# Side-chain replacements in a nanobody against HPr

The target is the bacterial phosphocarrier protein HPr.

Target sequence: MQQVTLTLTNRVGLHARPAALFVQTAARFRSNITVRNVTRGTPPVNAKAILAVLTLGAEHGHVIEIAAEGPDEADAIATLKALVESRFGEDGG

Starting nanobody, numbered sequentially along the chain: QLQLVESGGGLVQAGGSMRLSCAASRNVRLYYMGWHRQAPGKQRELVAKILASVITYADSVKGRFTISRDNTKNTVYLQMNSLKVEDTAVYYCAAELIYGPETYWGQGTQVTVSS

Here is the predicted structure of the unmutated complex.
Amino acid sequence: MQQVTLTLTNRVGLHARPAALFVQTAARFRSNITVRNVTRGTPPVNAKAILAVLTLGAEHGHVIEIAAEGPDEADAIATLKALVESRFGEDGG
Amino acid sequence: QLQLVESGGGLVQAGGSMRLSCAASRNVRLYYMGWHRQAPGKQRELVAKILASVITYADSVKGRFTISRDNTKNTVYLQMNSLKVEDTAVYYCAAELIYGPETYWGQGTQVTVSS
């Protein structure tokens, strides 16, 4: 199992198109992937389920934790970390 | 449709340095940008790839090659130092979409390291 803690620095946090991109990216991996809102203290949810991710209420400035377990767990964490750090491809990078 | 154009290849003496560039025709922020190489008689192999702060190198080039990118120019670079004859290959720029199956390739640039 691998995990990473990241701060959301994009304007809308983990909602709308950023949430969709996050879920689409997570779904490309075989690993079991979860995400939780550390700032709000939520339990982890399935990162591959858009409705579950939206329940996190993860806003700009919130800290999230992503965990992956499976055959491609390292690649999954690295890719999702890069997606968050790139602000989901938003302008101004 | 994404176009990738490599430049900077050529002939260099062993121990020397060379910098490759790859210009993308549009924004590549949601792509792993990277370099692969194919030596004569060998399969194409990953050399380095980068997305934001996440960088991966092949073991054979660690400490000698550095990948970087300039988002304002949609360009990725490969700085190759301490070159060896074994580094001789066609080097291909690649862009791998992170949320889908698309991968785009440049036409390749020859790097030849002479002894």

Every structure and every effect on binding described here comes from computation, not from experiment.

## Step 1: S53→R/V54→T

There is reason to expect that S53→R/V54→T makes binding to HPr much weaker. In CDR2 of the starting design, which serves as the template, S53 hydrogen-bonds to target K81 and E85, while V54 rests against A78, K81 and A82 on the same target helix. The variant puts a long cation and a more polar side chain here, and it cannot be placed reliably on HPr. Either replacement could be responsible, and neither is kept.

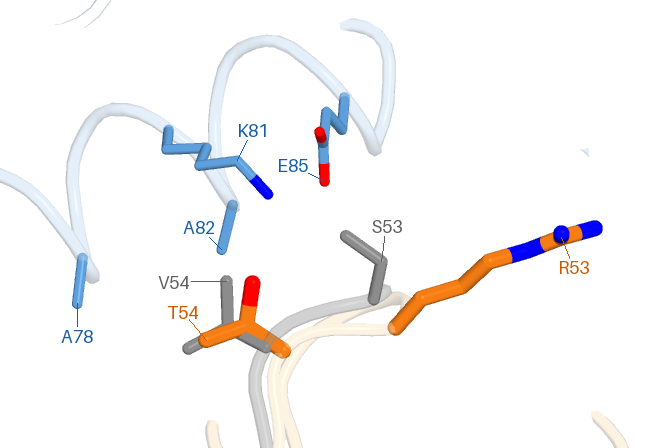
S53→R/V54→T laid onto the template's pose near target A78, K81, A82 and E85, with old side chains gray, new ones orange and target residues blue. Only one of the repeated predictions is pictured each time, with dashes for its possible hydrogen bonds; only those that persist from model to model count as bonds in the text.

## Step 2: I98→L

With I98→L, the nanobody is predicted to bind far less avidly. I98 in CDR3 lies against target T79 and L83, whereas the leucine variant has no dependable binding mode. The two residues match in size and hydrophobicity, so shape may be what matters: isoleucine branches at the β-carbon, leucine one carbon further out. The template keeps I98.

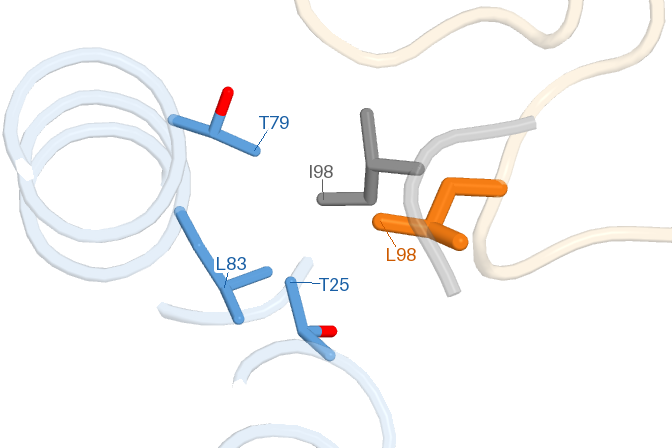
I98→L with target T25, T79 and L83.

## Step 3: S53→R

On its own, S53→R greatly destabilizes the modelled complex. The small CDR2 serine hydrogen-bonds to target K81 and E85, and with arginine the nanobody's placement becomes uncertain. Arginine could in principle pair with E85, but its bulk and its charge next to K81 plausibly outweigh that. This replacement is enough to account for step 1, leaving the effect of V54→T unknown. S53 stays.

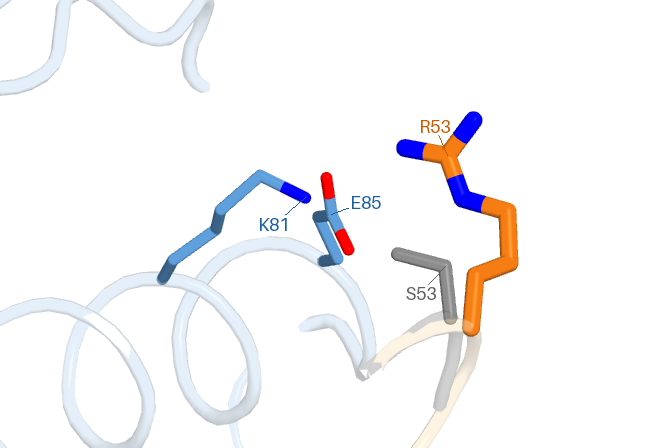
S53→R laid onto the template's pose beside target K81 and E85.

## Step 4: G100→Y

G100→Y is expected to make binding neither appreciably stronger nor weaker. G100 in CDR3 hydrogen-bonds through its backbone to target R28. The tyrosine only grazes that arginine, which now bonds to the backbone of nanobody L97 and I98. The loop seems to trade one way of holding R28 for another, with little help from the ring. The template is unchanged.

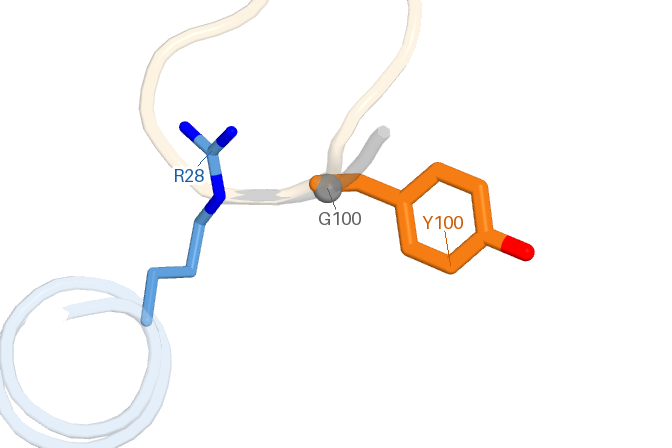
G100→Y with target R28.

## Step 5: Y99→F

With Y99→F, the prediction is for much less avid binding. Y99 in CDR3 covers L21, Q24 and T25 on a target helix, and no convincing complex emerges with phenylalanine. Only the hydroxyl is removed, which suggests that this partly polar patch prefers a ring with a polar group, although no specific hydrogen bond explains the loss. The replacement is dropped.

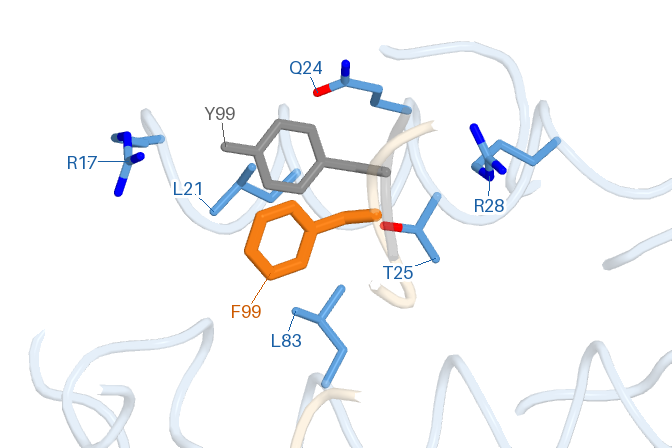
Y99→F with target R17, L21, Q24, T25, R28 and L83.

## Step 6: I98→V/G100→K

The computed outcome of I98→V/G100→K is a more stable complex. In CDR3, V98 keeps isoleucine's contact with target T79, gives up L83 and adds a backbone hydrogen bond to target R28. Nanobody L97 gains such a bond too, while K100 merely brushes the arginine that glycine bonded to.

Valine preserves the β-branch that leucine lacks, which may be why it fits. A similar shift around R28 brings no gain in step 4, however, so those bonds do not fully explain the result, and neither replacement can be credited alone. The pair enters the template.

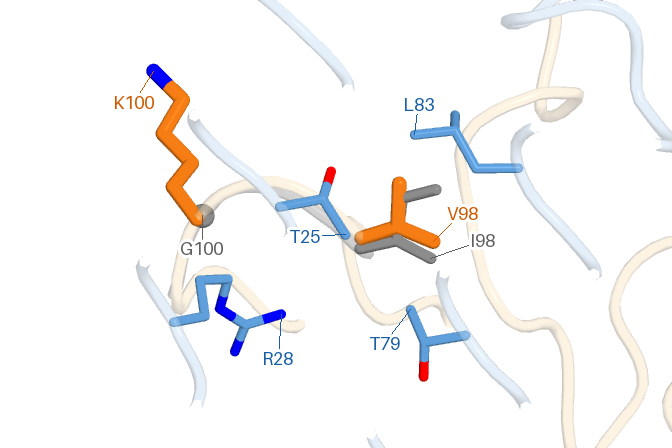
I98→V/G100→K with target T25, R28, T79 and L83.

## Step 7: Y99→G

There is reason to expect far weaker binding from Y99→G. Glycine removes the ring that lies over target L21, Q24 and T25, and the variant finds no well-defined position on HPr. Lost surface contact and a floppier CDR3 are both plausible causes. The template retains Y99.

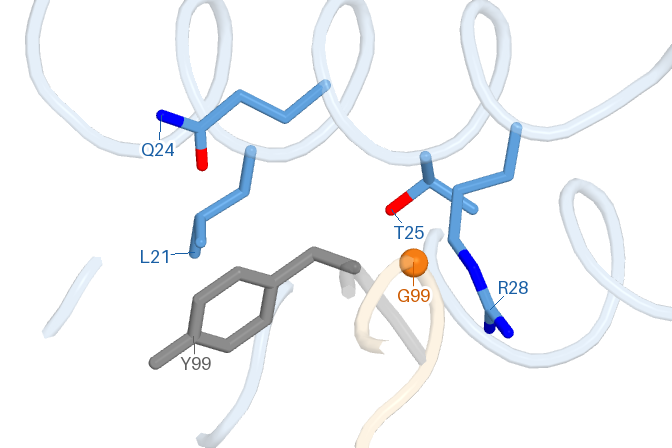
Y99→G laid onto the template's pose near target L21, Q24, T25 and R28.

## Step 8: L30→Y

With L30→Y, the nanobody is predicted to hold HPr much less tightly. L30 in CDR1 nestles against F88 and G89 in a target loop. The tyrosine variant yields no trustworthy arrangement, perhaps because a longer, rigid side chain with a polar tip cannot fit where leucine does. L30 stays.

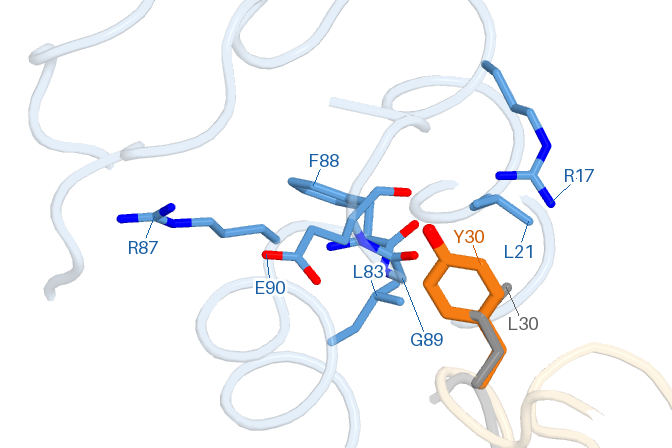
L30→Y laid onto the template's pose among target R17, L21, L83, R87, F88, G89 and E90.

## Step 9: Y99→H

Y99→H stabilizes the modelled complex. Histidine covers the same target residues as tyrosine, L21, Q24 and T25, and nanobody L30 now also reaches target L21. Taken with the phenylalanine and glycine results, this suggests that the patch favors a flat ring with polar atoms, and that a smaller one may seat more comfortably. H99 joins the template.

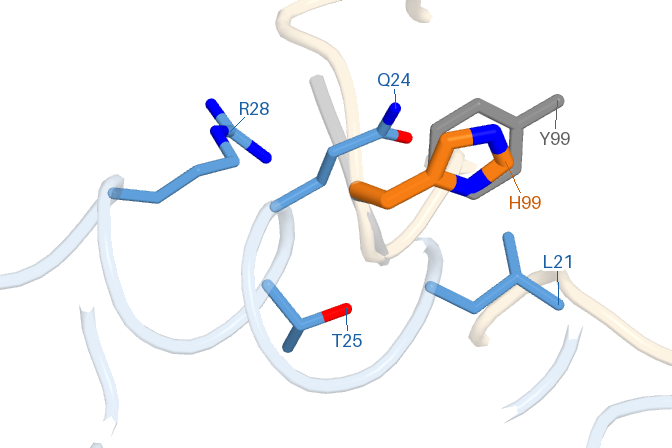
Y99→H with target L21, Q24, T25 and R28.

## Step 10: H99→T

H99→T is expected to make binding much weaker. Where histidine lies against target L21, Q24 and T25, threonine only skims these residues and R28. Nanobody Y32 also loses its packing against target T79, and K100 loses the backbone hydrogen bond to R28 that it makes in the current template. Polarity without a ring's reach appears insufficient, and H99 is retained.

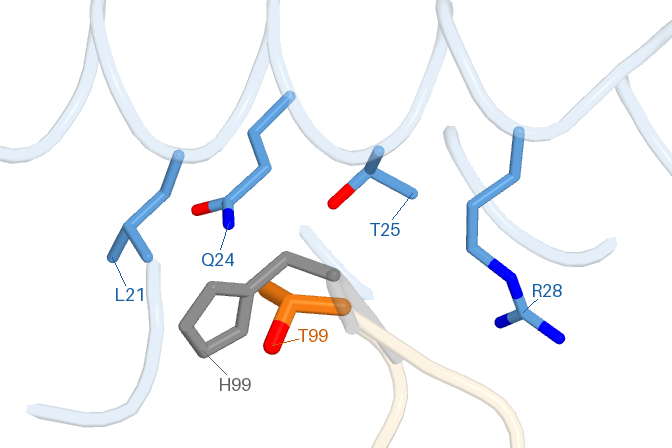
H99→T with target L21, Q24, T25 and R28.

## Step 11: R29→N/L97→W

With R29→N/L97→W, predicted binding is far less avid. In the template, R29 of CDR1 touches target G89, and the backbone of L97 in CDR3 bonds to target R28. The variant has no reliable placement. A bulky tryptophan might distort CDR3, but this step cannot separate that from the loss of the arginine. Neither replacement is carried forward.

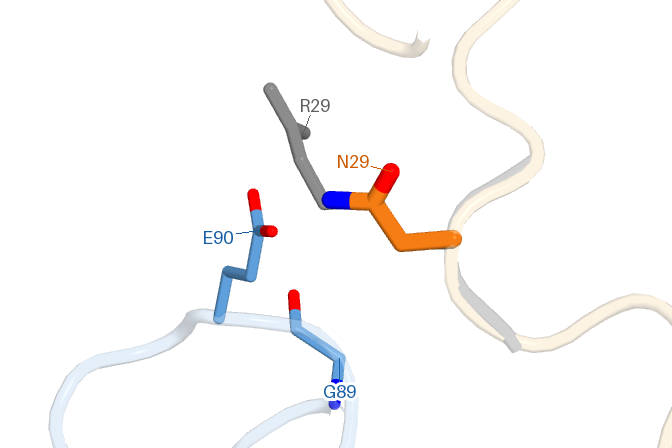
R29→N laid onto the template's pose beside target G89 and E90.

## Step 12: P101→L

The computed outcome of P101→L is a much less stable complex. P101 in CDR3 leans on target R28, and with leucine the binding mode is unresolved. Proline restricts the backbone, so it may hold the preceding residues in the shape that engages R28, something a flexible leucine would do poorly. The template keeps P101.

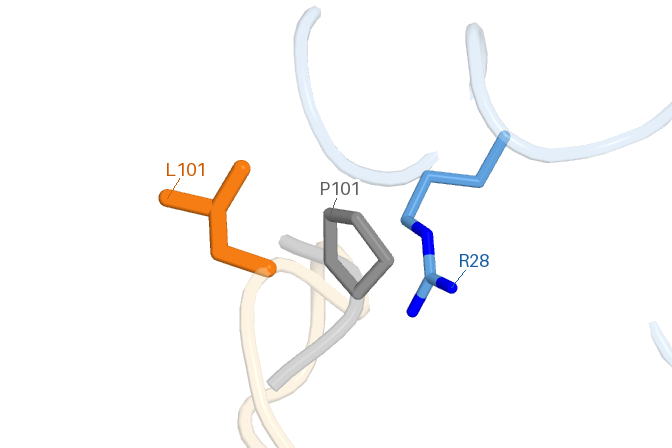
P101→L laid onto the template's pose beside target R28.

## Step 13: Y32→H

There is reason to expect that Y32→H weakens binding greatly. Y32 in CDR1 both presses against target T79 and hydrogen-bonds to it, while the histidine variant cannot be positioned with confidence. The exchange that helps at position 99 does not transfer, possibly because this site needs a larger or more hydrophobic ring. The template is unchanged.

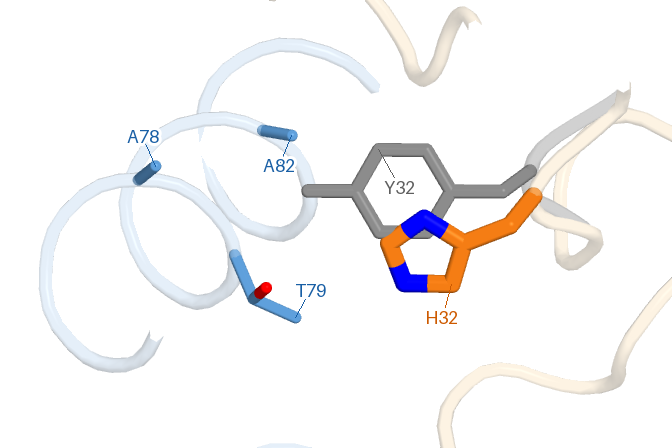
Y32→H laid onto the template's pose near target A78, T79 and A82.

## Step 14: Y32→I

With Y32→I, the nanobody is predicted to bind much less avidly. Isoleucine loses tyrosine's hold on target T79 and makes no lasting contact of its own. In CDR2, A52 loses its contact with target E85, and S53 its backbone hydrogen bond to that residue. A new salt bridge between nanobody E96 and target R28 does not compensate. Hydrophobicity alone seems inadequate at position 32, and the replacement is dropped.

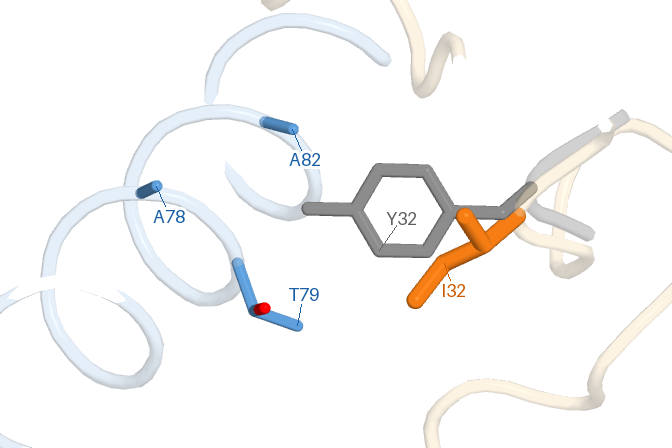
Y32→I with target A78, T79 and A82.

## Step 15: Y32→F

Y32→F stabilizes the predicted complex. Phenylalanine gives up the hydrogen bond to target T79 but lies against both T79 and A82, while nanobody V98 loses its contact with T79. Given the histidine and isoleucine results, the useful feature is probably the six-membered aromatic ring, whose flat face suits the methyl groups of threonine and alanine. F32 enters the template.

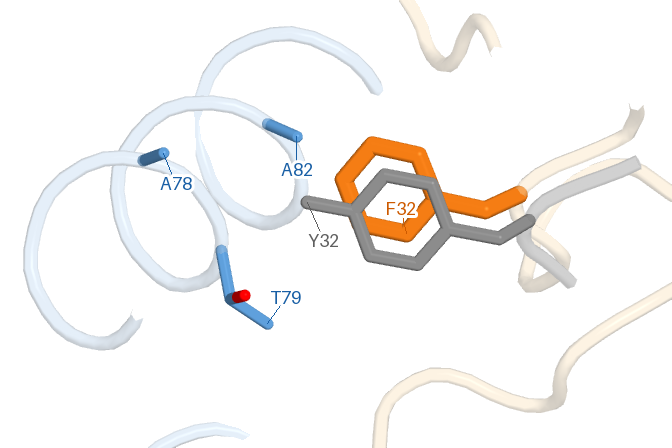
Y32→F with target A78, T79 and A82.

## Step 16: R29→N/V54→Y

R29→N/V54→Y is expected to leave binding about as strong as before. N29 gives up the salt bridge that R29 makes to target D91 in this template, but stays against target G89 and hydrogen-bonds to its backbone. Y54 keeps valine's contact with target A78, exchanges K81 and A82 for T79, and hydrogen-bonds to target D75. Contact with target A82 passes from nanobody F32 to A52.

Gains and losses may simply cancel, and the template stays as it is. That N29 is tolerated here points to L97→W as the likelier problem in step 11, though the backgrounds differ.

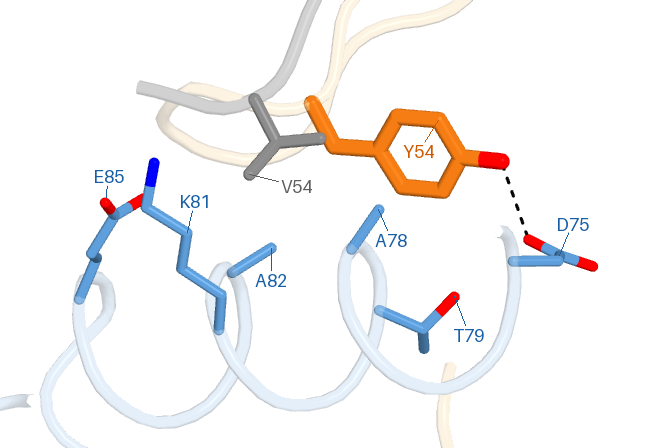
V54→Y with target D75, A78, T79, K81, A82 and E85.

## The resulting design: Y32→F/I98→V/Y99→H/G100→K

The best design is the template from step 15. It is predicted to bind far better than the starting nanobody, with a confidently modelled interface.

Final sequence: QLQLVESGGGLVQAGGSMRLSCAASRNVRLYFMGWHRQAPGKQRELVAKILASVITYADSVKGRFTISRDNTKNTVYLQMNSLKVEDTAVYYCAAELVHKPETYWGQGTQVTVSS

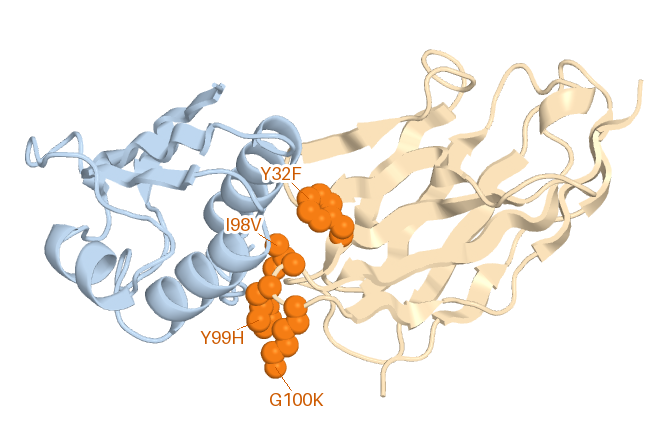
The whole final complex, with HPr pale blue, the nanobody pale orange and the side chains that differ from the start as orange spheres.

## What HPr wants from a binder

The predictions favor two different rings on HPr's helices. At nanobody position 32, phenylalanine does best against target T79 and A82, ahead of tyrosine. At position 99, a polar ring suits target L21, Q24 and T25, with histidine ahead of tyrosine.

Target R28 is held by the CDR3 backbone at positions 97, 98 and 100, so loop shape appears to matter. The favored loop has a β-branched residue at 98, best as valine together with K100, and proline at 101. Elsewhere the predictions favor keeping L30 against target F88 and G89, and a small hydrogen-bonding serine at 53 beside target E85. Nanobody positions 29, 54 and 100 look more permissive, although 29 and 54 are changed only in pairs of replacements.

The predictions argue against histidine or isoleucine at 32, leucine at 98 or 101, and phenylalanine, glycine or threonine at 99. They also disfavor the added bulk of tyrosine at 30, arginine at 53 and probably tryptophan at 97.